# Changing a minibinder against a cupin domain

The target was a cupin type-2 domain-containing protein from an unclassified Planctomycetota bacterium.

Target sequence: MSQPNAKRPRVIDWMGGPSYRPLLEGEPATCGMRSGRGELATGEEIGEHSTGRHEEVLVVIDGTGQVHVEGHDPLTIRGGQEAYIPPQSTHNVRNTGEAPLRYIYVVAPVAAANEG

Starting binder: MSKEKRRRIEEAMREIGRELAREYGLSKEEEEEYMEEVEDDIGFIMYGQLGFMTASKLEKMSMEEILKKVREKLREYVEIFLRRVEAR

This is the structural model for those sequences.
Amino acid sequence: MSQPNAKRPRVIDWMGGPSYRPLLEGEPATCGMRSGRGELATGEEIGEHSTGRHEEVLVVIDGTGQVHVEGHDPLTIRGGQEAYIPPQSTHNVRNTGEAPLRYIYVVAPVAAANEG
Amino acid sequence: MSKEKRRRIEEAMREIGRELAREYGLSKEEEEEYMEEVEDDIGFIMYGQLGFMTASKLEKMSMEEILKKVREKLREYVEIFLRRVEAR
Repeated sequence: MSQPNAKRPRVIDWMGGPSYRPLLEGEPATCGMRSGRGELATGEEIGEHSTGRHEEVLVVIDGTGQVHVEGHDPLTIRGGQEAYIPPQSTHNVRNTGEAPLRYIYVVAPVAAANEG
Repeated sequence: MSKEKRRRIEEAMREIGRELAREYGLSKEEEEEYMEEVEDDIGFIMYGQLGFMTASKLEKMSMEEILKKVREKLREYVEIFLRRVEAR
């Protein structure tokens, strides 16, 4: 049997299952990168939180929403677009459209000391 | 109330994290390193990993249900943390 949690090239099927589910769960399966699939009903929001020592890309599959980042103007986002959210960014995501907002998030750790 | 509930969940995450660190026998230095990871992920755990909840769903859940899920997730975190430490 192969060693569990070995870092290998792989395809992750994101169809099916619950409306919110993890896809890549970080270490030990990756070097720290995480991803997941989410879905917000009309008017629903994730909840305010910080990226901390990670950076994030939010990829919208379809629907329309807003990403609110503290200290910045709201970012409108829709299907076919992605938003970049830098480290240490308190943010929230809300479905501002009339159809479900379906998305993939990807987060990756950044070094605290910013050393190579 | 949602600000208050959020604060209570965050405080409980910190308490549970340190309880688990002691349960798993982390040194004081290891515990602080583990707790830095927990702090870094507090929001992601709360809204992303606790049964895949949104703010509205989380508001409807009892604190008991939430903290059970918090403990389960933080246990996964400490187990992963220990594997990293042992690989050093």

All structures and outcomes below were computed with a structural model, so they are plausible predictions that have not been checked by experiment.

## The binder's second helix and the loop after it

The first mutant, E36->Y, ranked level with the starting design, which remained the reference, meaning the best design so far. In the binder's second helix, E36 had only grazed target R53, whereas the tyrosine lay against it. Binder F52 also gained contact with target P18. Aromatic rings often pair well with arginine, but the extra contact brought no evident benefit.

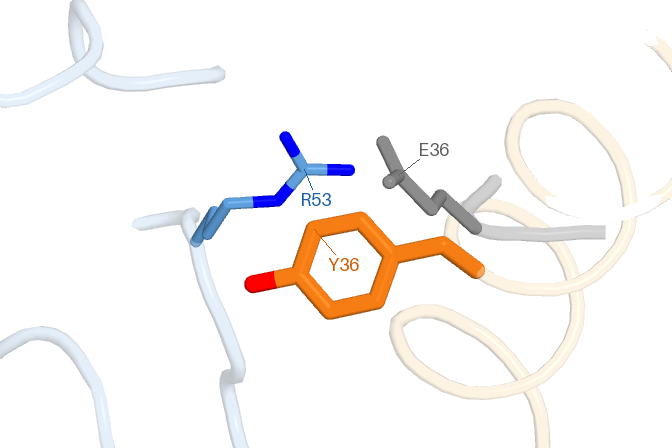
Binder change E36->Y, with the old side chain in gray, the new one in orange and target R53 in blue. These views use one predicted model apiece and draw its polar contacts as dashes; the discussion ignores those that don't recur across predictions.

F52->V also left predicted binding about the same and was not kept. Both side chains rested against target Y20 from the loop after the second helix, which suggests that this contact did not require a large ring.

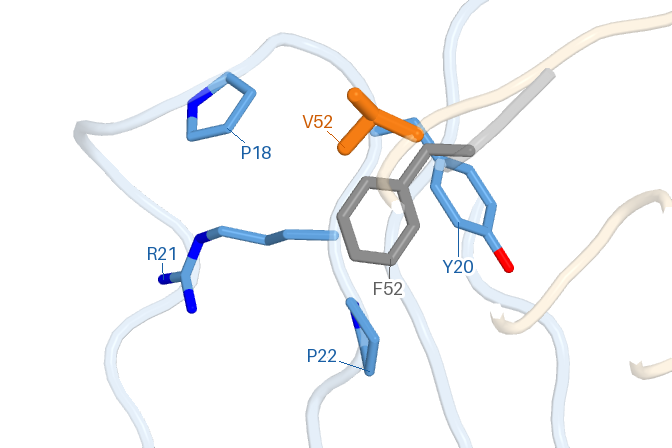
Binder change F52->V near target P18, Y20, R21 and P22.

Together, F44->W, F52->T, M53->G and T54->S were predicted to stabilize the complex, and this mutant became the reference. Binder W44 kept the phenylalanine's contacts with target R34 and Y105, reached target E25 and formed a hydrogen bond to Y105. In the binder's loop, T52 only brushed target Y20, while S54 kept the hydrogen bond to target E44 but gave up packing against target L40. Binder G53 lay lightly against target Y20, L40, E45, I46 and Y103, where methionine had made no lasting contact.

Tryptophan offers a broader ring and an NH donor, and glycine may have let the loop settle closer. Neither could be credited separately, because the changes arrived together.

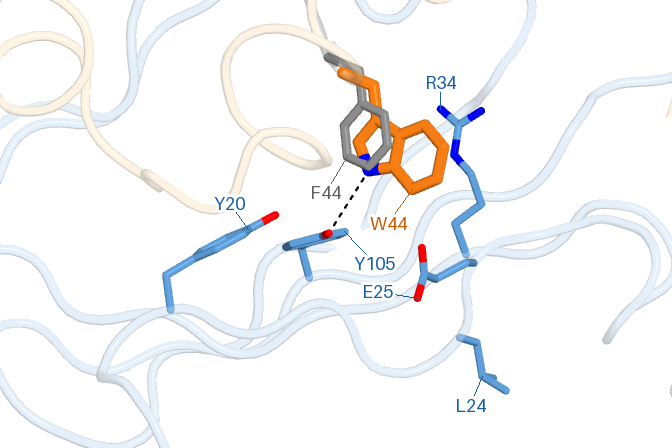
Binder change F44->W among target Y20, L24, E25, R34 and Y105.

## Around target R53, E27 and E48

The pair D40->Q and I80->A gave a poorer predicted binder and was dropped. Binder D40 had formed a salt bridge with target R53 and hydrogen bonds to the R53 backbone and target H54. Neutral glutamine kept only the packing against R53. In the binder's fourth helix, alanine was too short to replace I80 against target E27 and P28. Either loss could have been responsible.

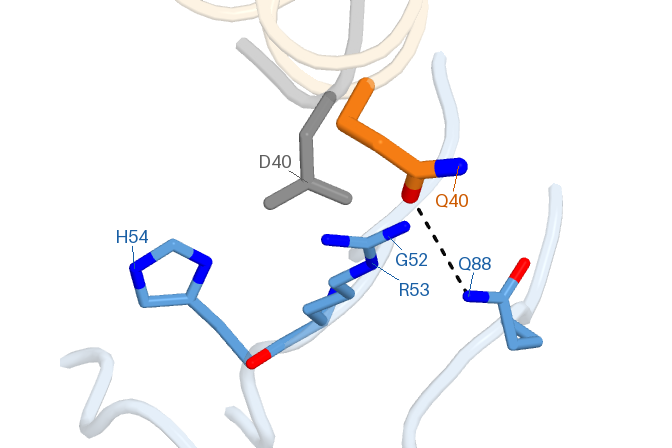
Binder change D40->Q beside target G52, R53, H54 and Q88.

With E29->K, the ranking hardly moved and the reference stood. Neither side chain at this second-helix position had a lasting contact with the target, which probably explains why even a charge reversal was tolerated.

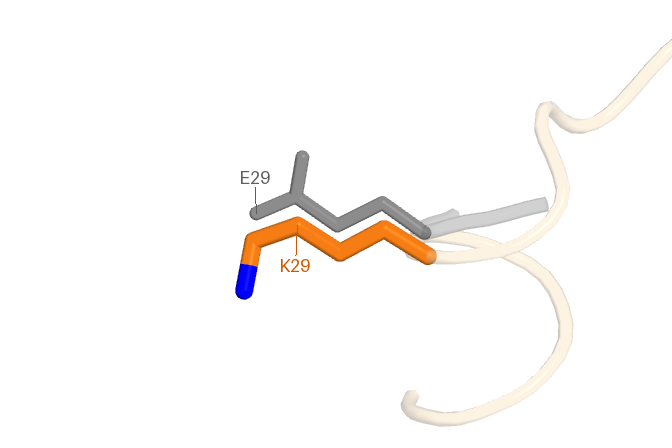
Binder change E29->K, with no target residue near enough to be drawn.

The mutant carrying R6->K and E76->Q was predicted to bind better, and both changes were carried forward. In the binder's first helix, K6 kept the arginine's hydrogen bond to the backbone of target E48 but lost the salt bridge to its side chain. Binder position 76, in the fourth helix, made no persistent target contact before or after. The contacts did not explain this gain.

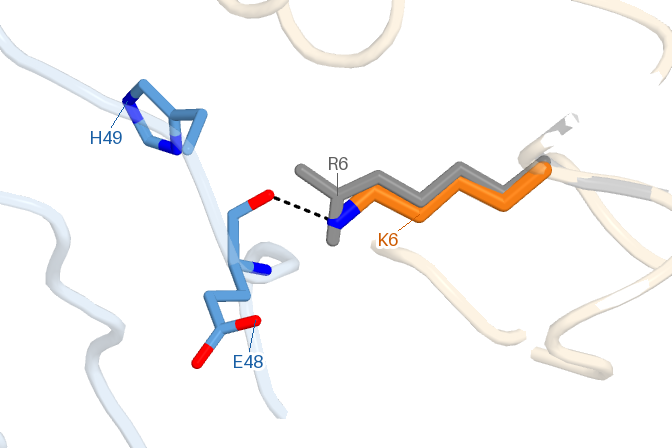
Binder change R6->K next to target E48 and H49.

## Along the target loop from E44 to R53

Combining D40->N, D41->A, G48->H and V85->I was predicted to destabilize the complex, so the mutant was set aside. Removing the binder's two aspartates broke the salt bridges from D40 to target R53 and from D41 to target R34. Binder K6 also lost its hydrogen bond to target E48, while binder position 85 stayed out of contact.

In the second helix, G48 had only skimmed target Y20 and P22. The histidine formed hydrogen bonds to target Y20 and H49 and packed against target I46, H49 and Y105. The lost charge pairs may have outweighed these additions, but a combined mutant cannot reveal the value of each change.

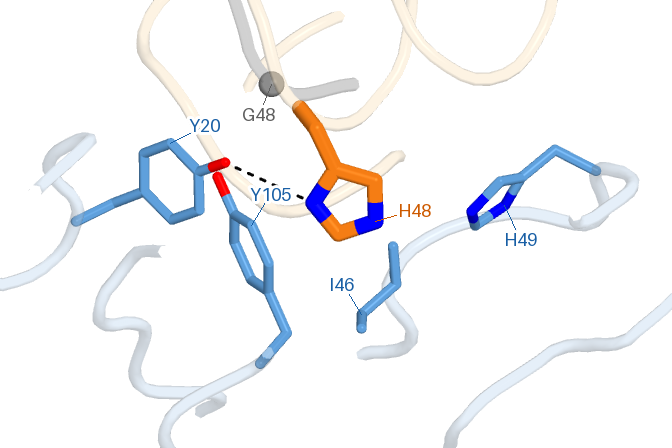
Binder change G48->H among target Y20, I46, H49 and Y105.

K6->Y with Y47->N ranked far lower than the reference and was discarded. Binder Y47, in the second helix, had lain across target I46, G47 and H49. The shorter asparagine reached only H49, although it made a hydrogen bond there. Binder Y6 lacked the lysine's hydrogen bond to the backbone of target E48, and binder S56 lost its bond to target E44. Losing the broad ring at position 47 was a plausible cause, though this pair did not isolate it.

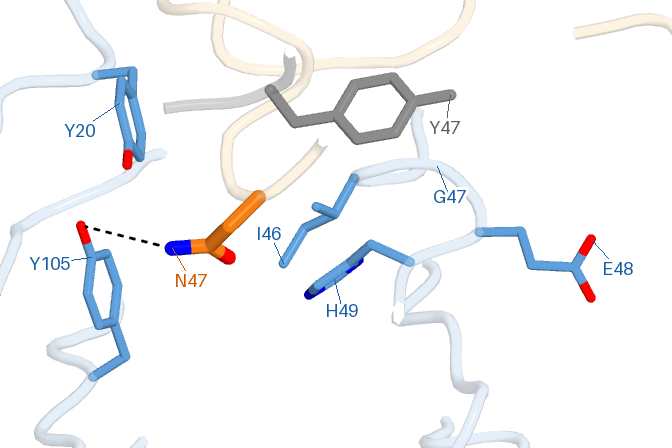
Binder change Y47->N with target Y20, I46, G47, E48, H49 and Y105.

A mutant with A55->N and R84->P was predicted to bind worse, and neither change was kept. In the binder's third helix, N55 preserved the alanine's backbone hydrogen bonds to target E45 and I46, adding packing and a further hydrogen bond with E45. In the fourth helix, proline removed the packing and salt bridge between binder R84 and target E27. Proline also lacks the backbone NH that helps hold a helix together, making it the likelier source of harm.

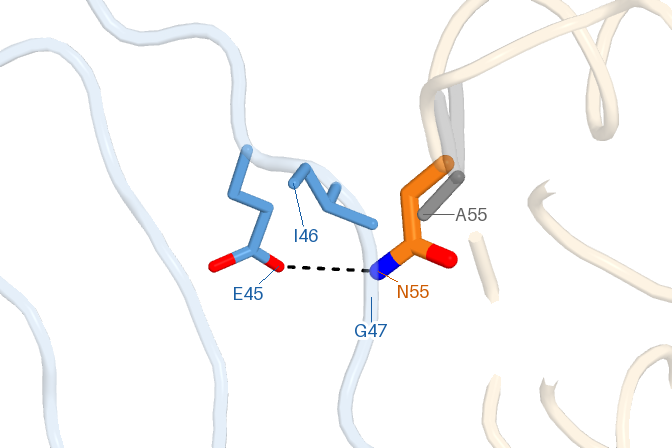
Binder change A55->N beside target E45, I46 and G47.

On its own, Y47->Q made a far poorer predicted binder, leaving the reference in place. Glutamine still touched target I46 and H49 but no longer covered target G47, and binder W44 lost its packing against target R34. Glycine leaves its backbone exposed, a surface that a flat ring can cover better than a flexible amide. That may be why both mutants with an amide at binder position 47 fared so badly.

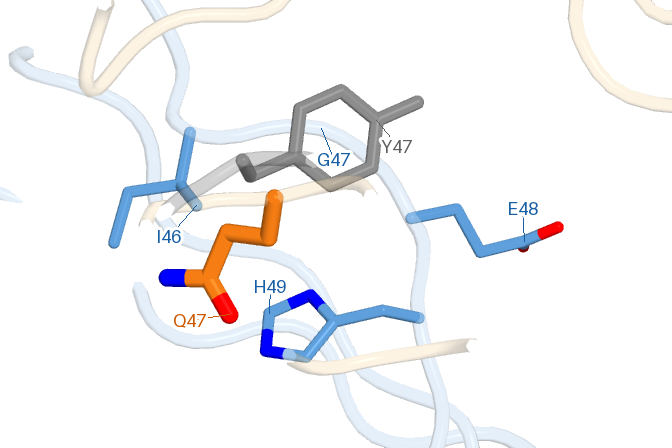
Binder change Y47->Q against target I46, G47, E48 and H49.

D40->W ranked lower and was not adopted. The tryptophan spread over target G52, R53 and Q88, but it could not replace the aspartate's salt bridge to R53. A complementary charge seemed to be worth more here than a wider contact surface.

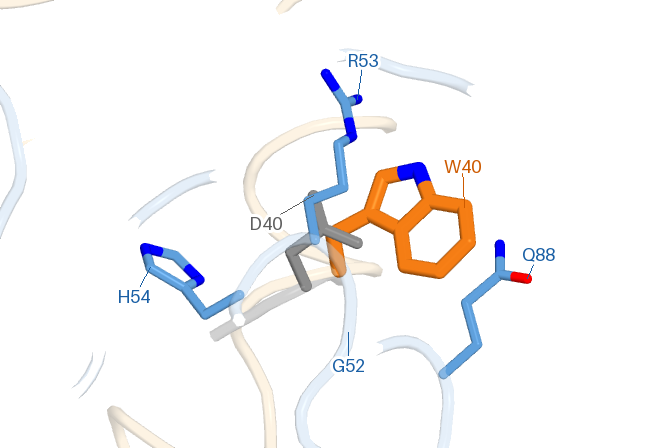
Binder change D40->W near target G52, R53, H54 and Q88.

The set K6->N, D41->V, A55->V and I80->E was predicted to destabilize the complex greatly and was rejected. Binder N6 lost the hydrogen bond to target E48, and binder V41 lost the salt bridge to target R34. Binder E80 no longer touched target P28 and placed a negative charge against target E27, where repulsion would be expected.

Binder V55 retained the backbone hydrogen bonds and added packing against target E45, and binder Y77 gained contact with target R34. These gains evidently did not compensate, but the damage could not be assigned to any single change.

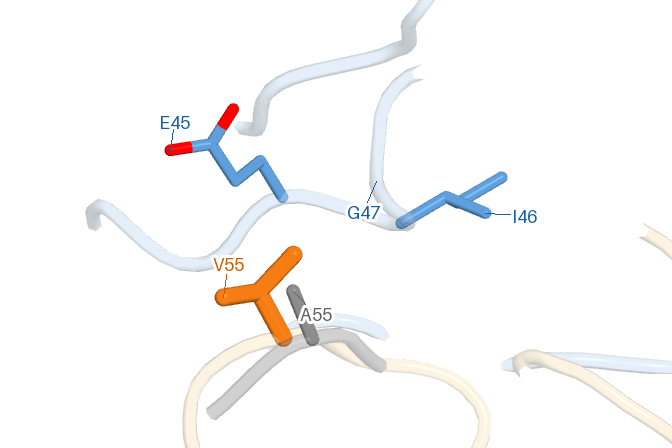
Binder change A55->V beside target E45, I46 and G47.

D40->Y was predicted to bind worse, so the aspartate stayed. Tyrosine packed against target G52 and R53 and formed a hydrogen bond to R53, while a salt bridge appeared between binder K73 and target E25. Like glutamine, asparagine and tryptophan before it, however, tyrosine carried no charge to pair with R53. That shared loss was the simplest reading of all four results.

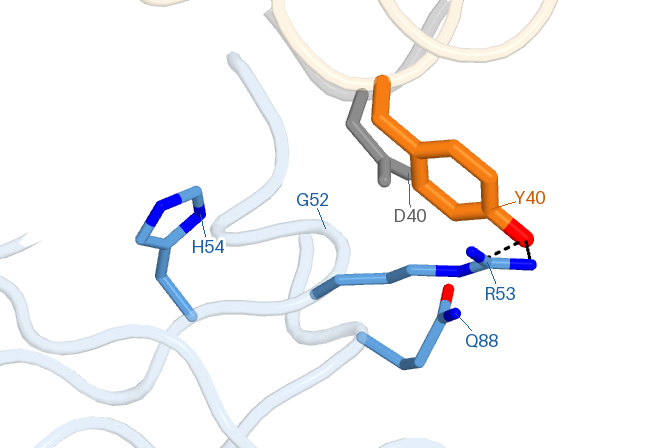
Binder change D40->Y near target G52, R53, H54 and Q88.

## The target's Y20 and Y105 patch and its charged flanks

Made alone, G48->H ranked higher and became the new reference. Where glycine had scarcely met the target, binder H48 formed hydrogen bonds with target Y20, including one through the backbone, and packed against target I46 and Y105. Histidine's flat, polar ring appeared well suited to tyrosines, which offer both aromatic surface and hydroxyl groups.

Elsewhere, binder D40 gained a hydrogen bond to the backbone of target R53, and binder Y47 and T52 settled against target E48 and Y20, respectively. Binder K6 lost its hydrogen bond to target E48, and binder E36 lost a salt bridge to target R53. The result implied that the earlier mutant containing H48 had been pulled down by its other changes, probably the removal of the aspartates.

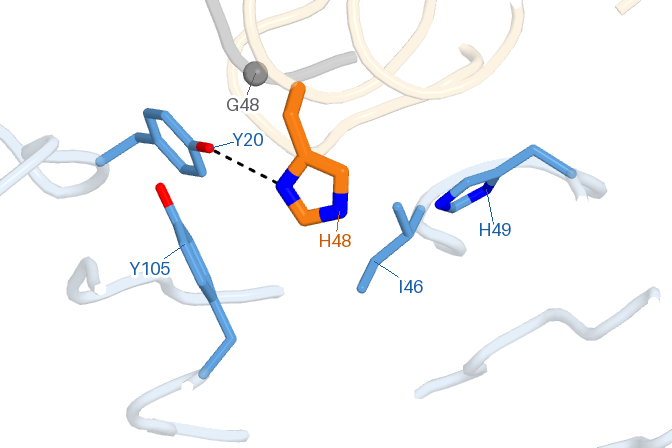
Binder change G48->H, made alone, with target Y20, I46, H49 and Y105.

E36->R, E37->D, Y77->F and R84->A together produced a much poorer predicted binder, and none was retained. Binder positions 36 and 77 remained in only marginal contact with target R53 and R34, respectively. Binder D37 gained a salt bridge to R53, while binder A84 lost the one to target E27.

Unchanged binder residues shifted too: W44 gained a hydrogen bond to target Y105 but left target V107, Y47 left target E48, and H48 lost a hydrogen bond to target Y20. The missing R84, a new positive charge near target R53 and these shifts may all have contributed.

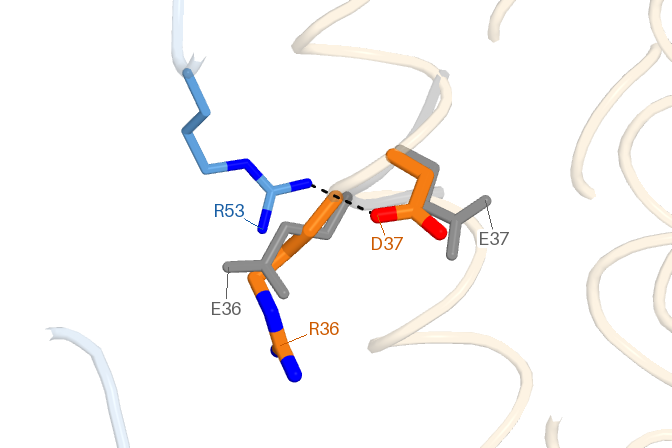
Binder changes E36->R and E37->D beside target R53.

Pairing L26->F with I80->A was predicted to destabilize the complex, and the reference was unchanged. Binder position 26, in a loop, had no lasting target contact with either side chain, whereas shortening binder I80 removed its packing against target E27. This echoed the earlier mutant containing A80, although an effect of F26 on the binder's own fold could not be excluded.

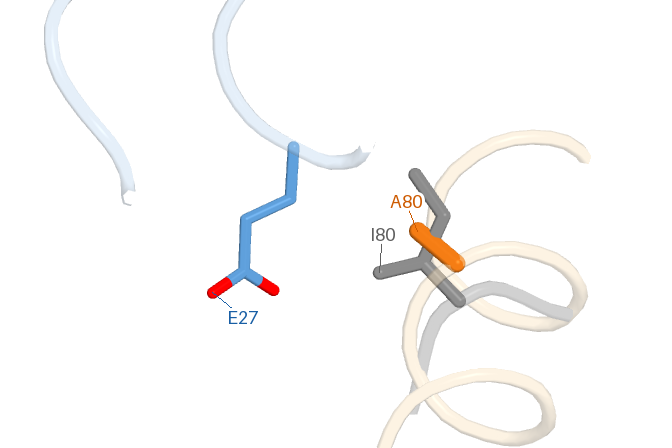
Binder change I80->A next to target E27.

The single change G53->H ranked far lower and was not kept. The binder's loop glycine had sat lightly against target Y20, L40, E45, I46 and Y103. Histidine packed against target Y20 and Y105, but binder H48 lost a hydrogen bond to Y20 and binder T52 lost its packing there. New hydrogen bonds from binder K6 and H48 to target E48 and H49, and a salt bridge from binder K73 to target E25, did not make up the difference. A second ring probably crowded a patch that H48 already occupied.

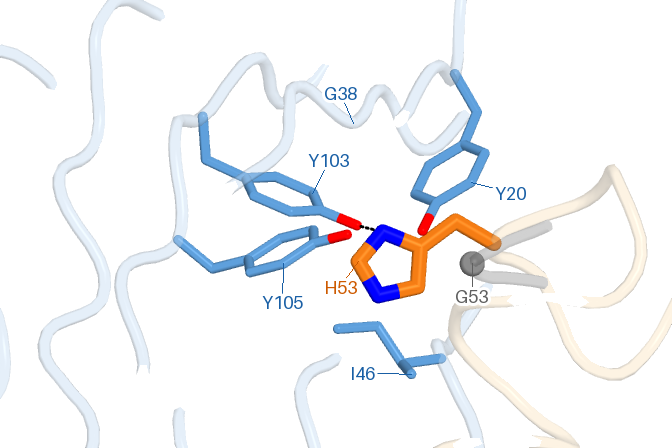
Binder change G53->H among target Y20, G38, I46, Y103 and Y105.

## The interface as a whole

The best design carried R6->K, F44->W, G48->H, F52->T, M53->G, T54->S and E76->Q. It was predicted to bind far better than the starting design, and its interface was modelled with confidence.

Final binder: MSKEKKRRIEEAMREIGRELAREYGLSKEEEEEYMEEVEDDIGWIMYHQLGTGSASKLEKMSMEEILKKVREKLRQYVEIFLRRVEAR

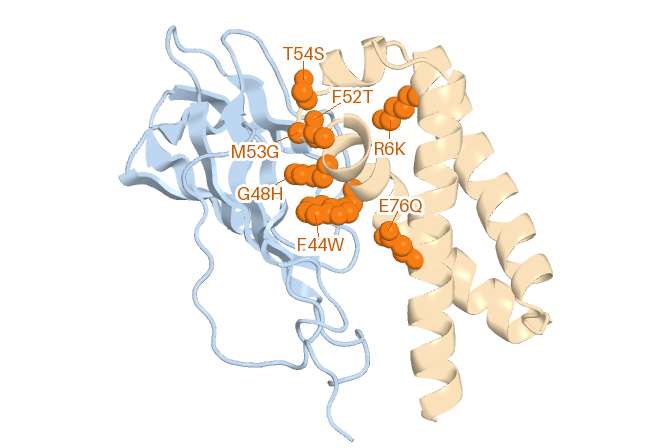
The final complex, with the target in pale blue, the binder in pale orange and side chains that differ from the start as orange spheres.

For this target, the predictions favored a row of rings on the binder's second helix: W44 against target R34, Y105 and V107, Y47 across target I46 to H49, and H48 against target Y20, I46 and Y105. Single changes supported Y47 and H48, whereas W44 arrived in a group. Beside the rings, they favored acidic side chains, with binder D40 facing target R53 and, less certainly, binder D41 facing target R34.

The preferred loop and third helix presented small residues: G53 lay close to the target, S54 and S56 formed hydrogen bonds to target E44, and the A55 backbone paired with target E45 and I46. In the fourth helix, the predictions favored nonpolar I80 and positive R84 against target E27, though neither was changed alone.

They argued against an amide at binder position 47, a neutral residue at 40, a bulky side chain at 53 alongside H48, and giving up the contacts with target E27. Extra contacts did not pay when they came at the cost of these interactions.